A tyrosine on an exposed strand marks the middle of this binding site. The target is a PqqD family chaperone of lasso peptide biosynthesis from Exiguobacterium, and the starting design is a 63-residue minibinder. All structures and outcomes here are computed, with binding judged from predicted interfaces and never measured.

Target: MMETLKANRKFLRKEDILASEMDGELVMMSVTQGKYFSIGQSGVAIWGLLDQERTITELVHLLQERYEVDEETCRTEVTRFIELLVQKELVEVK

Starting design: GPPSFSGEFDESDLEILPGDFKNAEQIREFIRIVRENRKDEELRSRRLREFFERNGLPVRPKR

Modelled complex:
């Protein structure tokens, strides 16, 4: 999956993923894949924001409201993370 | 309401640790724990941690 999609592409968590917080972190399961995934607290925040369609830029700006992080760093890490979520079929591209 | 954060963004919290269930019963039990404890986050969290530990299923270490 290419990490540099057009800036206007939106991402949405897939409906068939069952997720739960576990000790402040996130565990997710795909029944279709028969796999589970665990991620830390920063991932929980991003997963929560993907309950509606959002672009990378929207995610970055929302995260900067919560975290002390510069835009370039946040954009790089969010883009990398979203690409992983898409690759793992946890998030869809709209 | 949602938790308030005032900390730094930690890239290590964005790593994804994948895992495979060993059988369909583990999948069913995961689903049961999440659904039956939907309204009690603390209990759900504890039962999920115990489930992963009891079944030897790797997850991120508890901090």
């Amino acid at each position: 999956m290419m990490e540099t999609l057009k800036a206007n592409r939106k991402f949405l968590r897939k409906e068939d993923i069952l997720a739960s917080e576990m000790d402040g972190e996130l565990v997710m399961m795909s029944v279709t894949q028969g796999k589970y995934f665990s991620i830390g607290q920063s991932g929980v925040a991003i997963w929560g924001l993907l309950d509606q369609e959002r672009t990378i830029t929207e995610l970055v700006h929302l995260l900067q409201e919560r975290y002390e992080v510069d835009e370039e760093t946040c954009r790089t890490e969010v883009t990398r993370f979203i690409e992983l979520l898409v690759q793992k079929e946890l998030v869809e591209v709209k | 309401g949602p938790p308030s954060f005032s900390g730094e963004f930690d890239e290590s919290d964005l790593e994804i640790l994948p895992g495979d269930f060993k059988n369909a019963e583990q999948i069913r039990e995961f689903i049961r724990i999440v659904r039956e404890n939907r309204k009690d986050e603390e209990l759900r969290s504890r039962r999920l941690r115990e489930f992963f530990e009891r079944n030897g299923l790797p997850v991120r270490p508890k901090r």

The binder pairs a short strand with the target's strand at Tyr36 to Ser38. On one side, a binder loop lies across the target's helices; on the other, the binder's helices cover target Leu18, Met22, Val27 and Met29. Each round makes replacements in the binder and compares the variant with the best design so far.

## Round 1: F30K/P58W

Binder Phe30, in the first helix, rests on target Leu18, Val27 and Met29, while the backbone of loop residue Pro58 hydrogen-bonds to target Tyr36. With F30K/P58W, predicted binding is much weaker, and the starting design stays.

The variant cannot be placed on the target with confidence. Burying a charged lysine in a hydrophobic patch is a likely cause, though the bulky tryptophan may contribute.

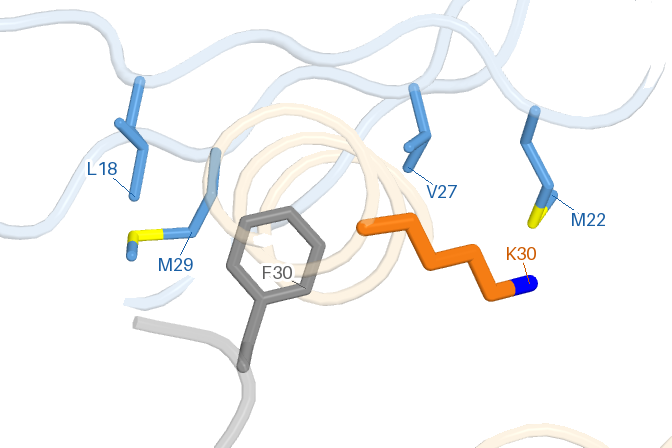
F30K, with the variant laid onto the earlier pose, by target Leu18, Met22, Val27 and Met29 (old side chain gray, new orange, target blue). Dashes in these pictures mark polar contacts in a single prediction; the text follows the consensus of the predictions, so the two can differ.

## Round 2: L17M/P18E

These replacements fall in the binder's strand, where Leu17 pairs its backbone with target Ser38 and Pro18 lies against target Phe37. Predicted binding is stronger, and this becomes the best design so far.

Met17 keeps the backbone pairing. Glu18 still touches target Phe37 and adds salt bridges to target Lys35 and Lys88. That charge match is the likeliest explanation, although the methionine's share cannot be separated.

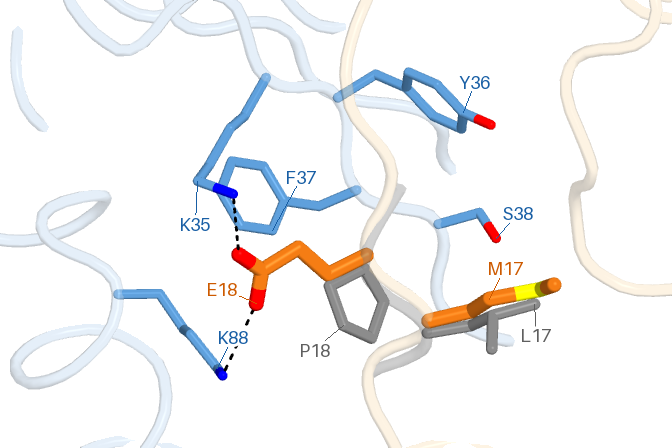
L17M/P18E with target Lys35, Tyr36, Phe37, Ser38 and Lys88.

## Round 3: L14Y/E15I

In the binder's long loop, Leu14 nestles among target Ser42, Ile46, Glu77 and Phe81, and Glu15 only grazes target Ser38 and Ile39. L14Y/E15I leaves predicted binding about the same and is not kept.

Tyr14 hydrogen-bonds to target Glu77 but leaves Ile46, and Ile15 remains peripheral. Backbone hydrogen bonds from binder Gly7 and Asp10 disappear, so gains and losses may cancel.

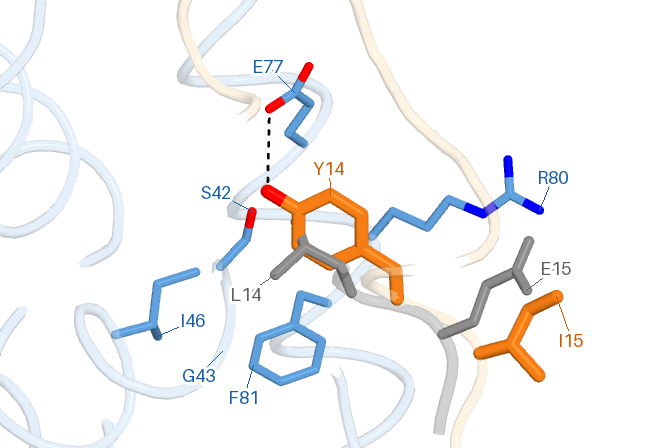
L14Y/E15I near target Ser42, Ile46, Glu77 and Phe81.

## Round 4: F9M/F21R

Binder Phe9 fills a pocket lined by target Ser42, Ile46, Leu63, Val69, Glu77 and Val78. Binder Phe21, just past the strand, covers target Met29, Lys35 and Tyr36. Replacing both makes predicted binding much weaker, and the pair is dropped.

Met9 reaches only Ser42 and Glu77 of that pocket. Arg21 keeps a backbone bond to target Gly34 but loses Met29 and Lys35. Either loss of aromatic packing could be responsible.

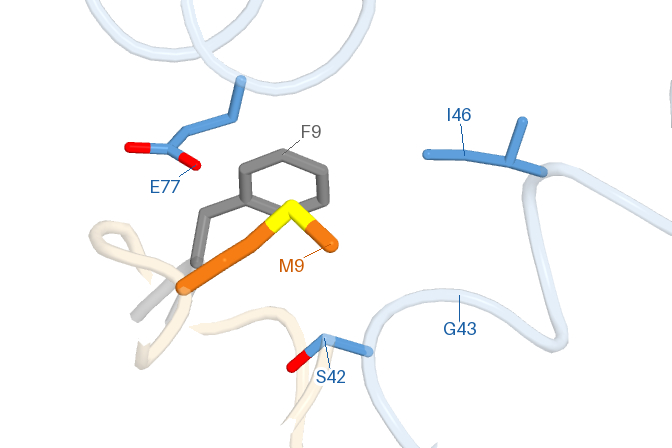
F9M, with the old binder laid onto the new pose, by target Ser42, Gly43, Ile46 and Glu77.

## Round 5: G7R/M17Y

Binder Gly7 and Met17 form backbone hydrogen bonds with target Glu68 and Ser38, respectively. Predicted binding is essentially unchanged by G7R/M17Y, so the round 2 design stands.

Arg7 and Tyr17 preserve those bonds and add no contacts of their own. Where the backbone does the work, the side chain appears to matter little.

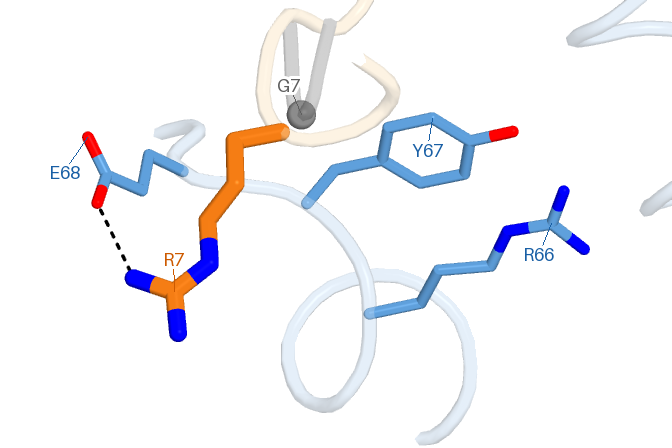
G7R beside target Arg66, Tyr67 and Glu68.

## Round 6: P3Y/G19V

Binder Pro3, near the N-terminus, has no lasting contact with the target, while Gly19 pairs its backbone with target Tyr36. This time predicted binding is stronger, and both replacements join the best design so far.

Tyr3 makes no consistent contact either. Val19 keeps the pairing and now packs against the ring of target Tyr36. Valine also favors strand geometry far more than glycine does, making it the more plausible contributor.

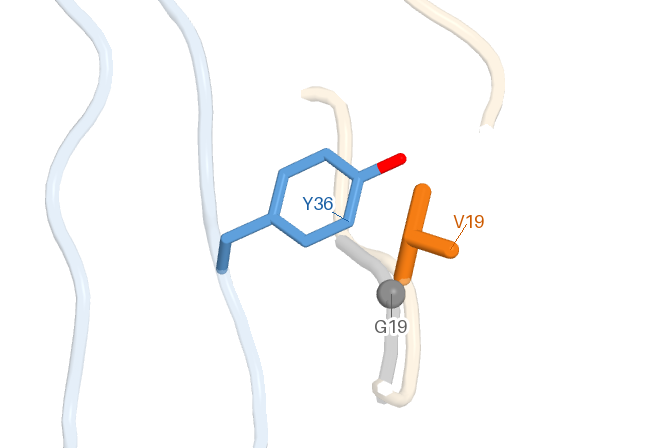
G19V beside target Tyr36.

## Round 7: V19Y/S45K

Binder Val19 sits against target Tyr36, and Ser45, in the binder's second helix, hydrogen-bonds to the backbone and side chain of target Asp23. V19Y/S45K gives weaker predicted binding and is set aside.

Tyr19 retains the Tyr36 contacts, but Lys45 gives up Asp23 and lies against target Glu21. Binder Phe30 and Val34 also lose target Leu18. Either larger side chain may be pushing the binder's helices out of place.

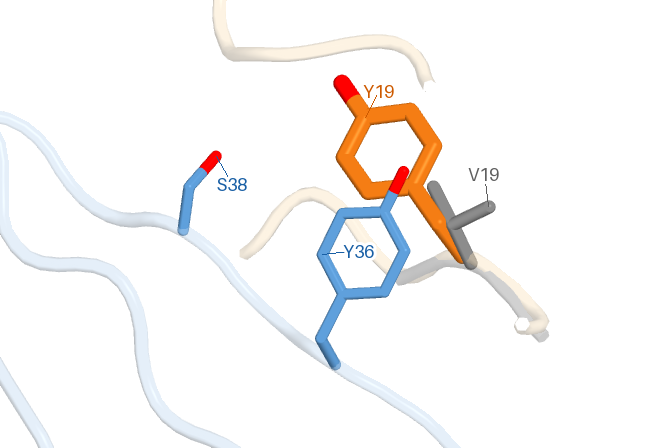
V19Y with target Tyr36 and Ser38.

## Round 8: R49K/R63E

Binder Arg49, in the second helix, leans on target Met22 and forms a salt bridge with target Asp23; the terminal Arg63 just brushes target Gln41. Predicted binding holds roughly level, and neither replacement is adopted.

Lys49 reproduces the packing and the salt bridge, suggesting that either long, positive side chain serves. Glu63 has no persistent partner.

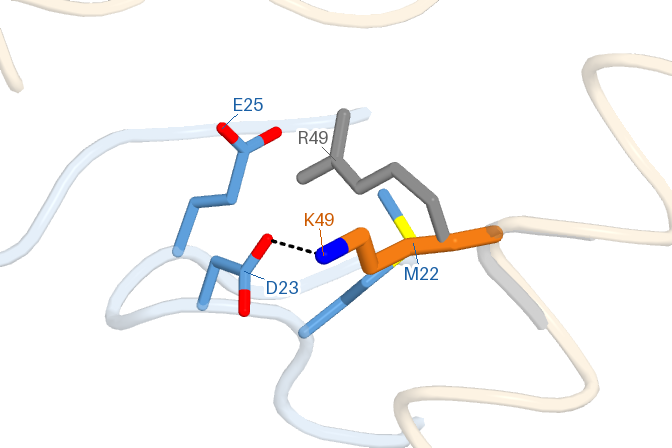
R49K with target Met22, Asp23 and Glu25.

## Round 9: E18Y/V19A

In the binder's strand, Glu18 bridges target Lys35 and Lys88, and Val19 touches target Tyr36. Predicted binding is weaker with E18Y/V19A, so the round 6 design stays.

Tyr18 packs on target Phe37 and hydrogen-bonds to Lys88, but cannot form salt bridges. Ala19 still touches Tyr36, with less surface to offer. The lost charge probably matters, and the smaller side chain may too.

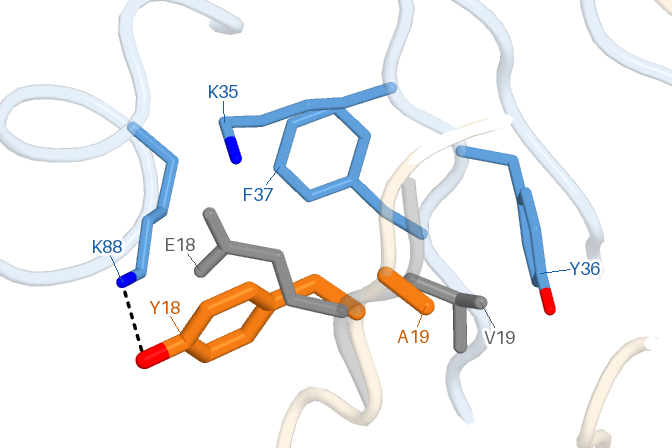
E18Y/V19A with target Lys35, Tyr36, Phe37 and Lys88.

## Round 10: E18Q/I27E

Binder Glu18 again starts out paired with the target's lysines, while Ile27, in the first helix, rests on target Met29. The outcome is much weaker predicted binding, and the variant is discarded.

Gln18 keeps the packing and a hydrogen bond to target Lys88, without the salt bridges. Glu27 brings a charge against target Met29 and Gly34, and binder Phe30 loses target Leu18. Removing a paired charge and placing another on a nonpolar surface could each be costly.

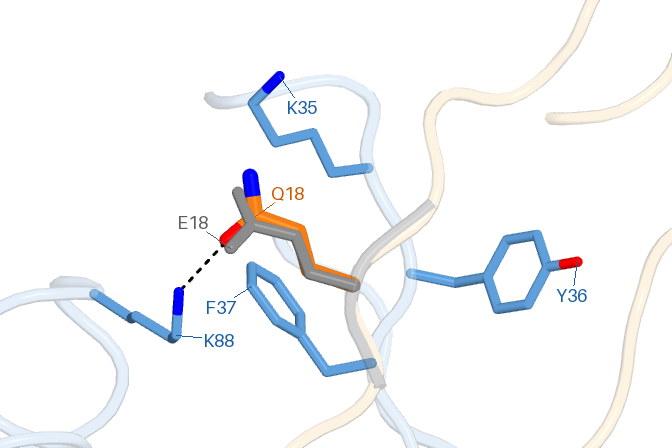
E18Q with target Lys35, Tyr36, Phe37 and Lys88.

## Round 11: E15F/D20Y

Binder Glu15 lies at the fringe of target Ser38 and Ile39, and Asp20, at the strand's end, forms a salt bridge with target Lys35. Predicted binding becomes much weaker, and the pair is not kept.

Tyr20 merely leans on that lysine. Phe15 packs on target Ile39 and Gly40, and takes over the backbone bond to Gly40 from binder Asp13. The lost salt bridge and the rearranged loop are both plausible causes.

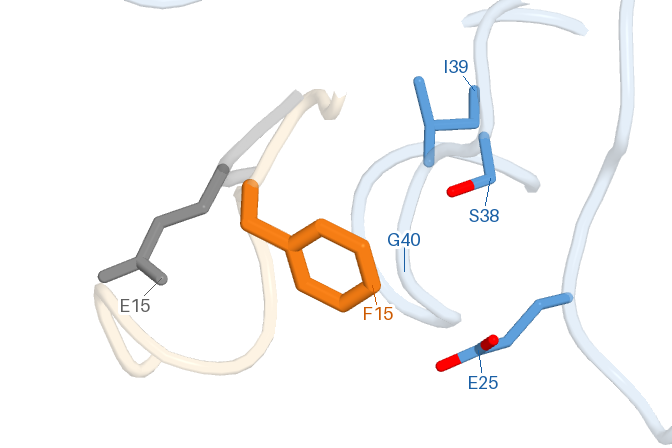
E15F near target Glu25, Ser38, Ile39 and Gly40.

## Round 12: F9M/R60V

Binder Phe9 now contacts target Ser42, Ile46, Tyr67 and Val69, while Arg60, in the binder's tail, stretches over target Glu25, Ser38 and Ile39. F9M/R60V yields much weaker predicted binding and is left behind.

Met9 touches only target Val69 and Glu77, and binder Leu14 loses target Ile46. Val60 gains a backbone bond to target Ser38 but loses Ile39 and the positive charge near Glu25. As in round 4, flexible methionine seems a poor substitute for the ring, though it again comes with another replacement.

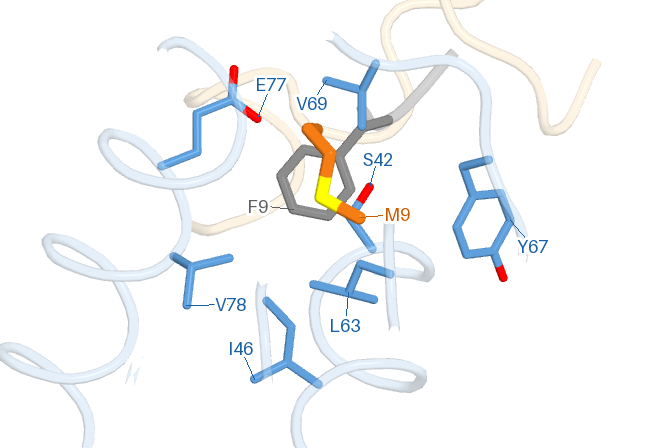
F9M among target Ser42, Ile46, Leu63, Tyr67, Val69, Glu77 and Val78.

## Round 13: D20L/L48D

Binder Asp20 pairs with target Lys35, whereas Leu48, in the second helix, has only slight contact with target Ser20 and Met22. Here predicted binding is much weaker, and the best design so far is unchanged.

No reliable placement emerges, so contacts cannot explain the result. Leucine cannot make the salt bridge, and aspartate, a poor helix former, may unsettle the binder's own fold.

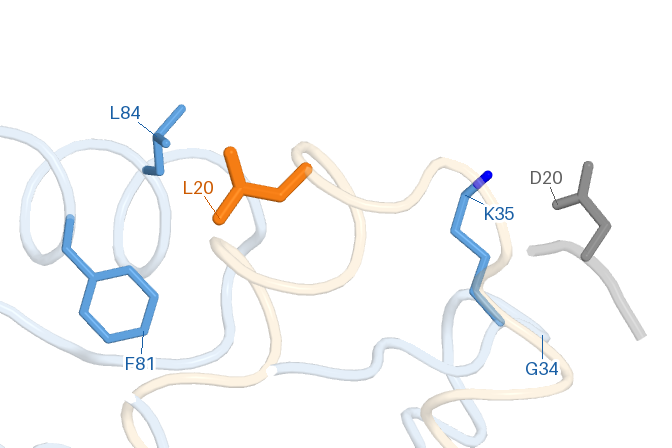
D20L, with the variant laid onto the earlier pose, near target Gly34, Lys35, Phe81 and Leu84.

## Round 14: D13G/P58R

Binder Asp13 hydrogen-bonds with target Gly40, Gln41 and Ser42 at the start of a helix, and the backbone of Pro58 bonds to target Tyr36. Predicted binding is weaker for D13G/P58R, which is not carried forward.

Arg58 keeps the Tyr36 bond. Gly13 makes only backbone bonds, to target Gly40 and Gly43, and binder Leu14 loses target Ile46. Aspartate is well suited to capping the exposed amides at a helix's start, so its removal is the likelier cause.

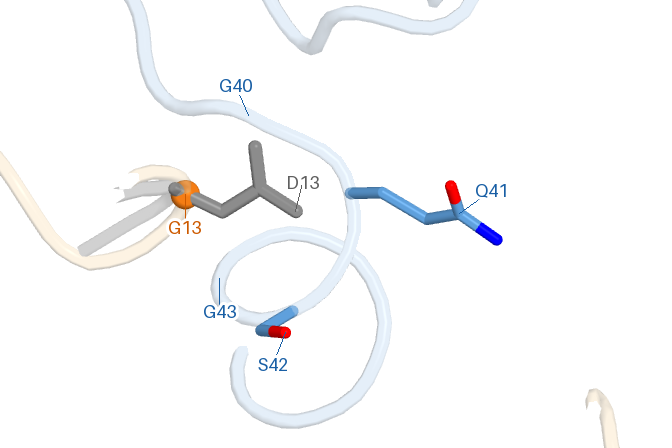
D13G with target Gly40, Gln41, Ser42 and Gly43.

## Round 15: E8Q/D13E

Binder Glu8 hardly reaches target Tyr67, while Asp13 caps the target's helix at Gln41 and Ser42. These conservative replacements give weaker predicted binding, and both are dropped.

Gln8 stays marginal. Glu13 keeps hydrogen bonds to target Gly40 and Ser42 but loses Gln41, and binder Leu14 and Ile16 lose some packing. The cap appears to depend on side-chain length as well as charge.

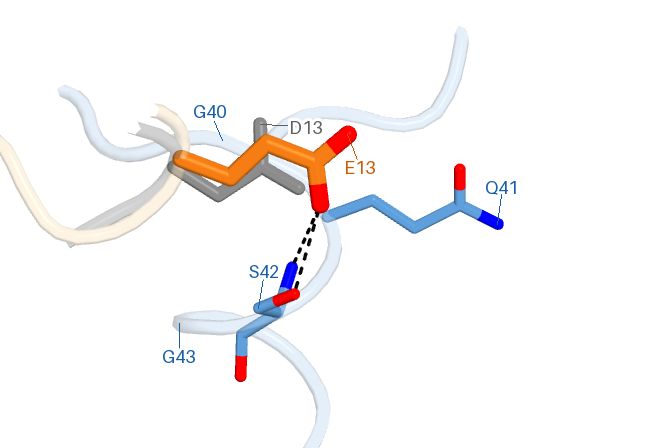
D13E with target Gly40, Gln41, Ser42 and Gly43.

## Round 16: F9L/V19G

Binder Phe9 occupies the pocket by target Ile46, Tyr67 and Val69, and Val19 packs against target Tyr36. With F9L/V19G, predicted binding is weaker, and the variant is not adopted.

Leu9 touches target Tyr67 and Cys74 but loses Ser42, Ile46 and Val69. Gly19 keeps only the backbone pairing. Both positions give up packing, which probably accounts for the decline.

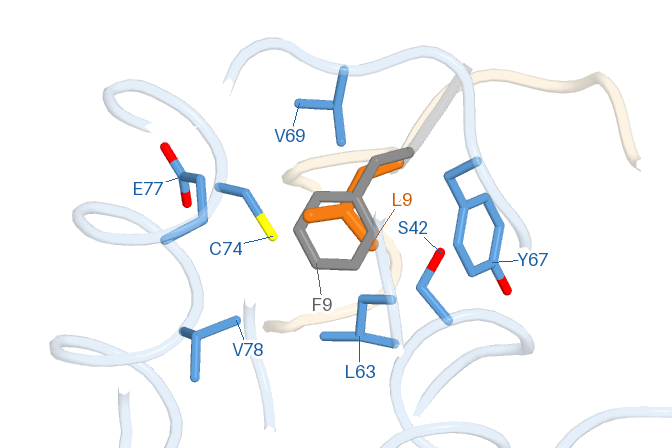
F9L among target Ser42, Leu63, Tyr67, Val69, Cys74, Glu77 and Val78.

## What the predictions favor

The best design overall comes from round 6 and carries P3Y/L17M/P18E/G19V. Its interface is modelled with confidence, and its predicted binding is much stronger than the starting design's.

Final design: GPYSFSGEFDESDLEIMEVDFKNAEQIREFIRIVRENRKDEELRSRRLREFFERNGLPVRPKR

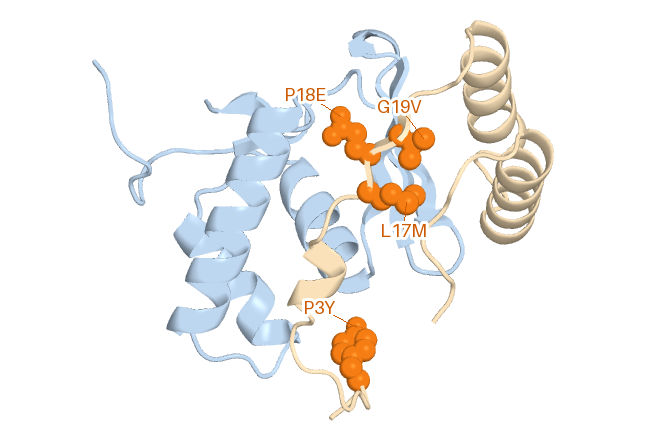
The final complex, with the target pale blue, the binder pale orange and side chains that differ from the start as orange spheres.

Every replacement was tried with a partner, so preferences at single positions are inferences. The predictions favor a binder strand paired with target Tyr36 to Ser38, with acidic residues at binder positions 18 and 20 facing the target's lysines and a compact, branched valine at 19.

In the binder's loop, they favor phenylalanine at 9, hydrophobic packing from Leu14 and Ile16, and a short aspartate cap at 13. Across the strand, they favor nonpolar residues at binder positions 21, 27 and 30 over the target's patch around Met29, with Ser45 and a positive residue at 49 meeting target Asp23. Binder positions 7, 17 and 63 appear tolerant.

The changes to avoid are putting charges on that nonpolar patch, removing the strand's acids, exchanging the binder's Phe9 ring for methionine or leucine, and shortening or lengthening its Asp13 cap.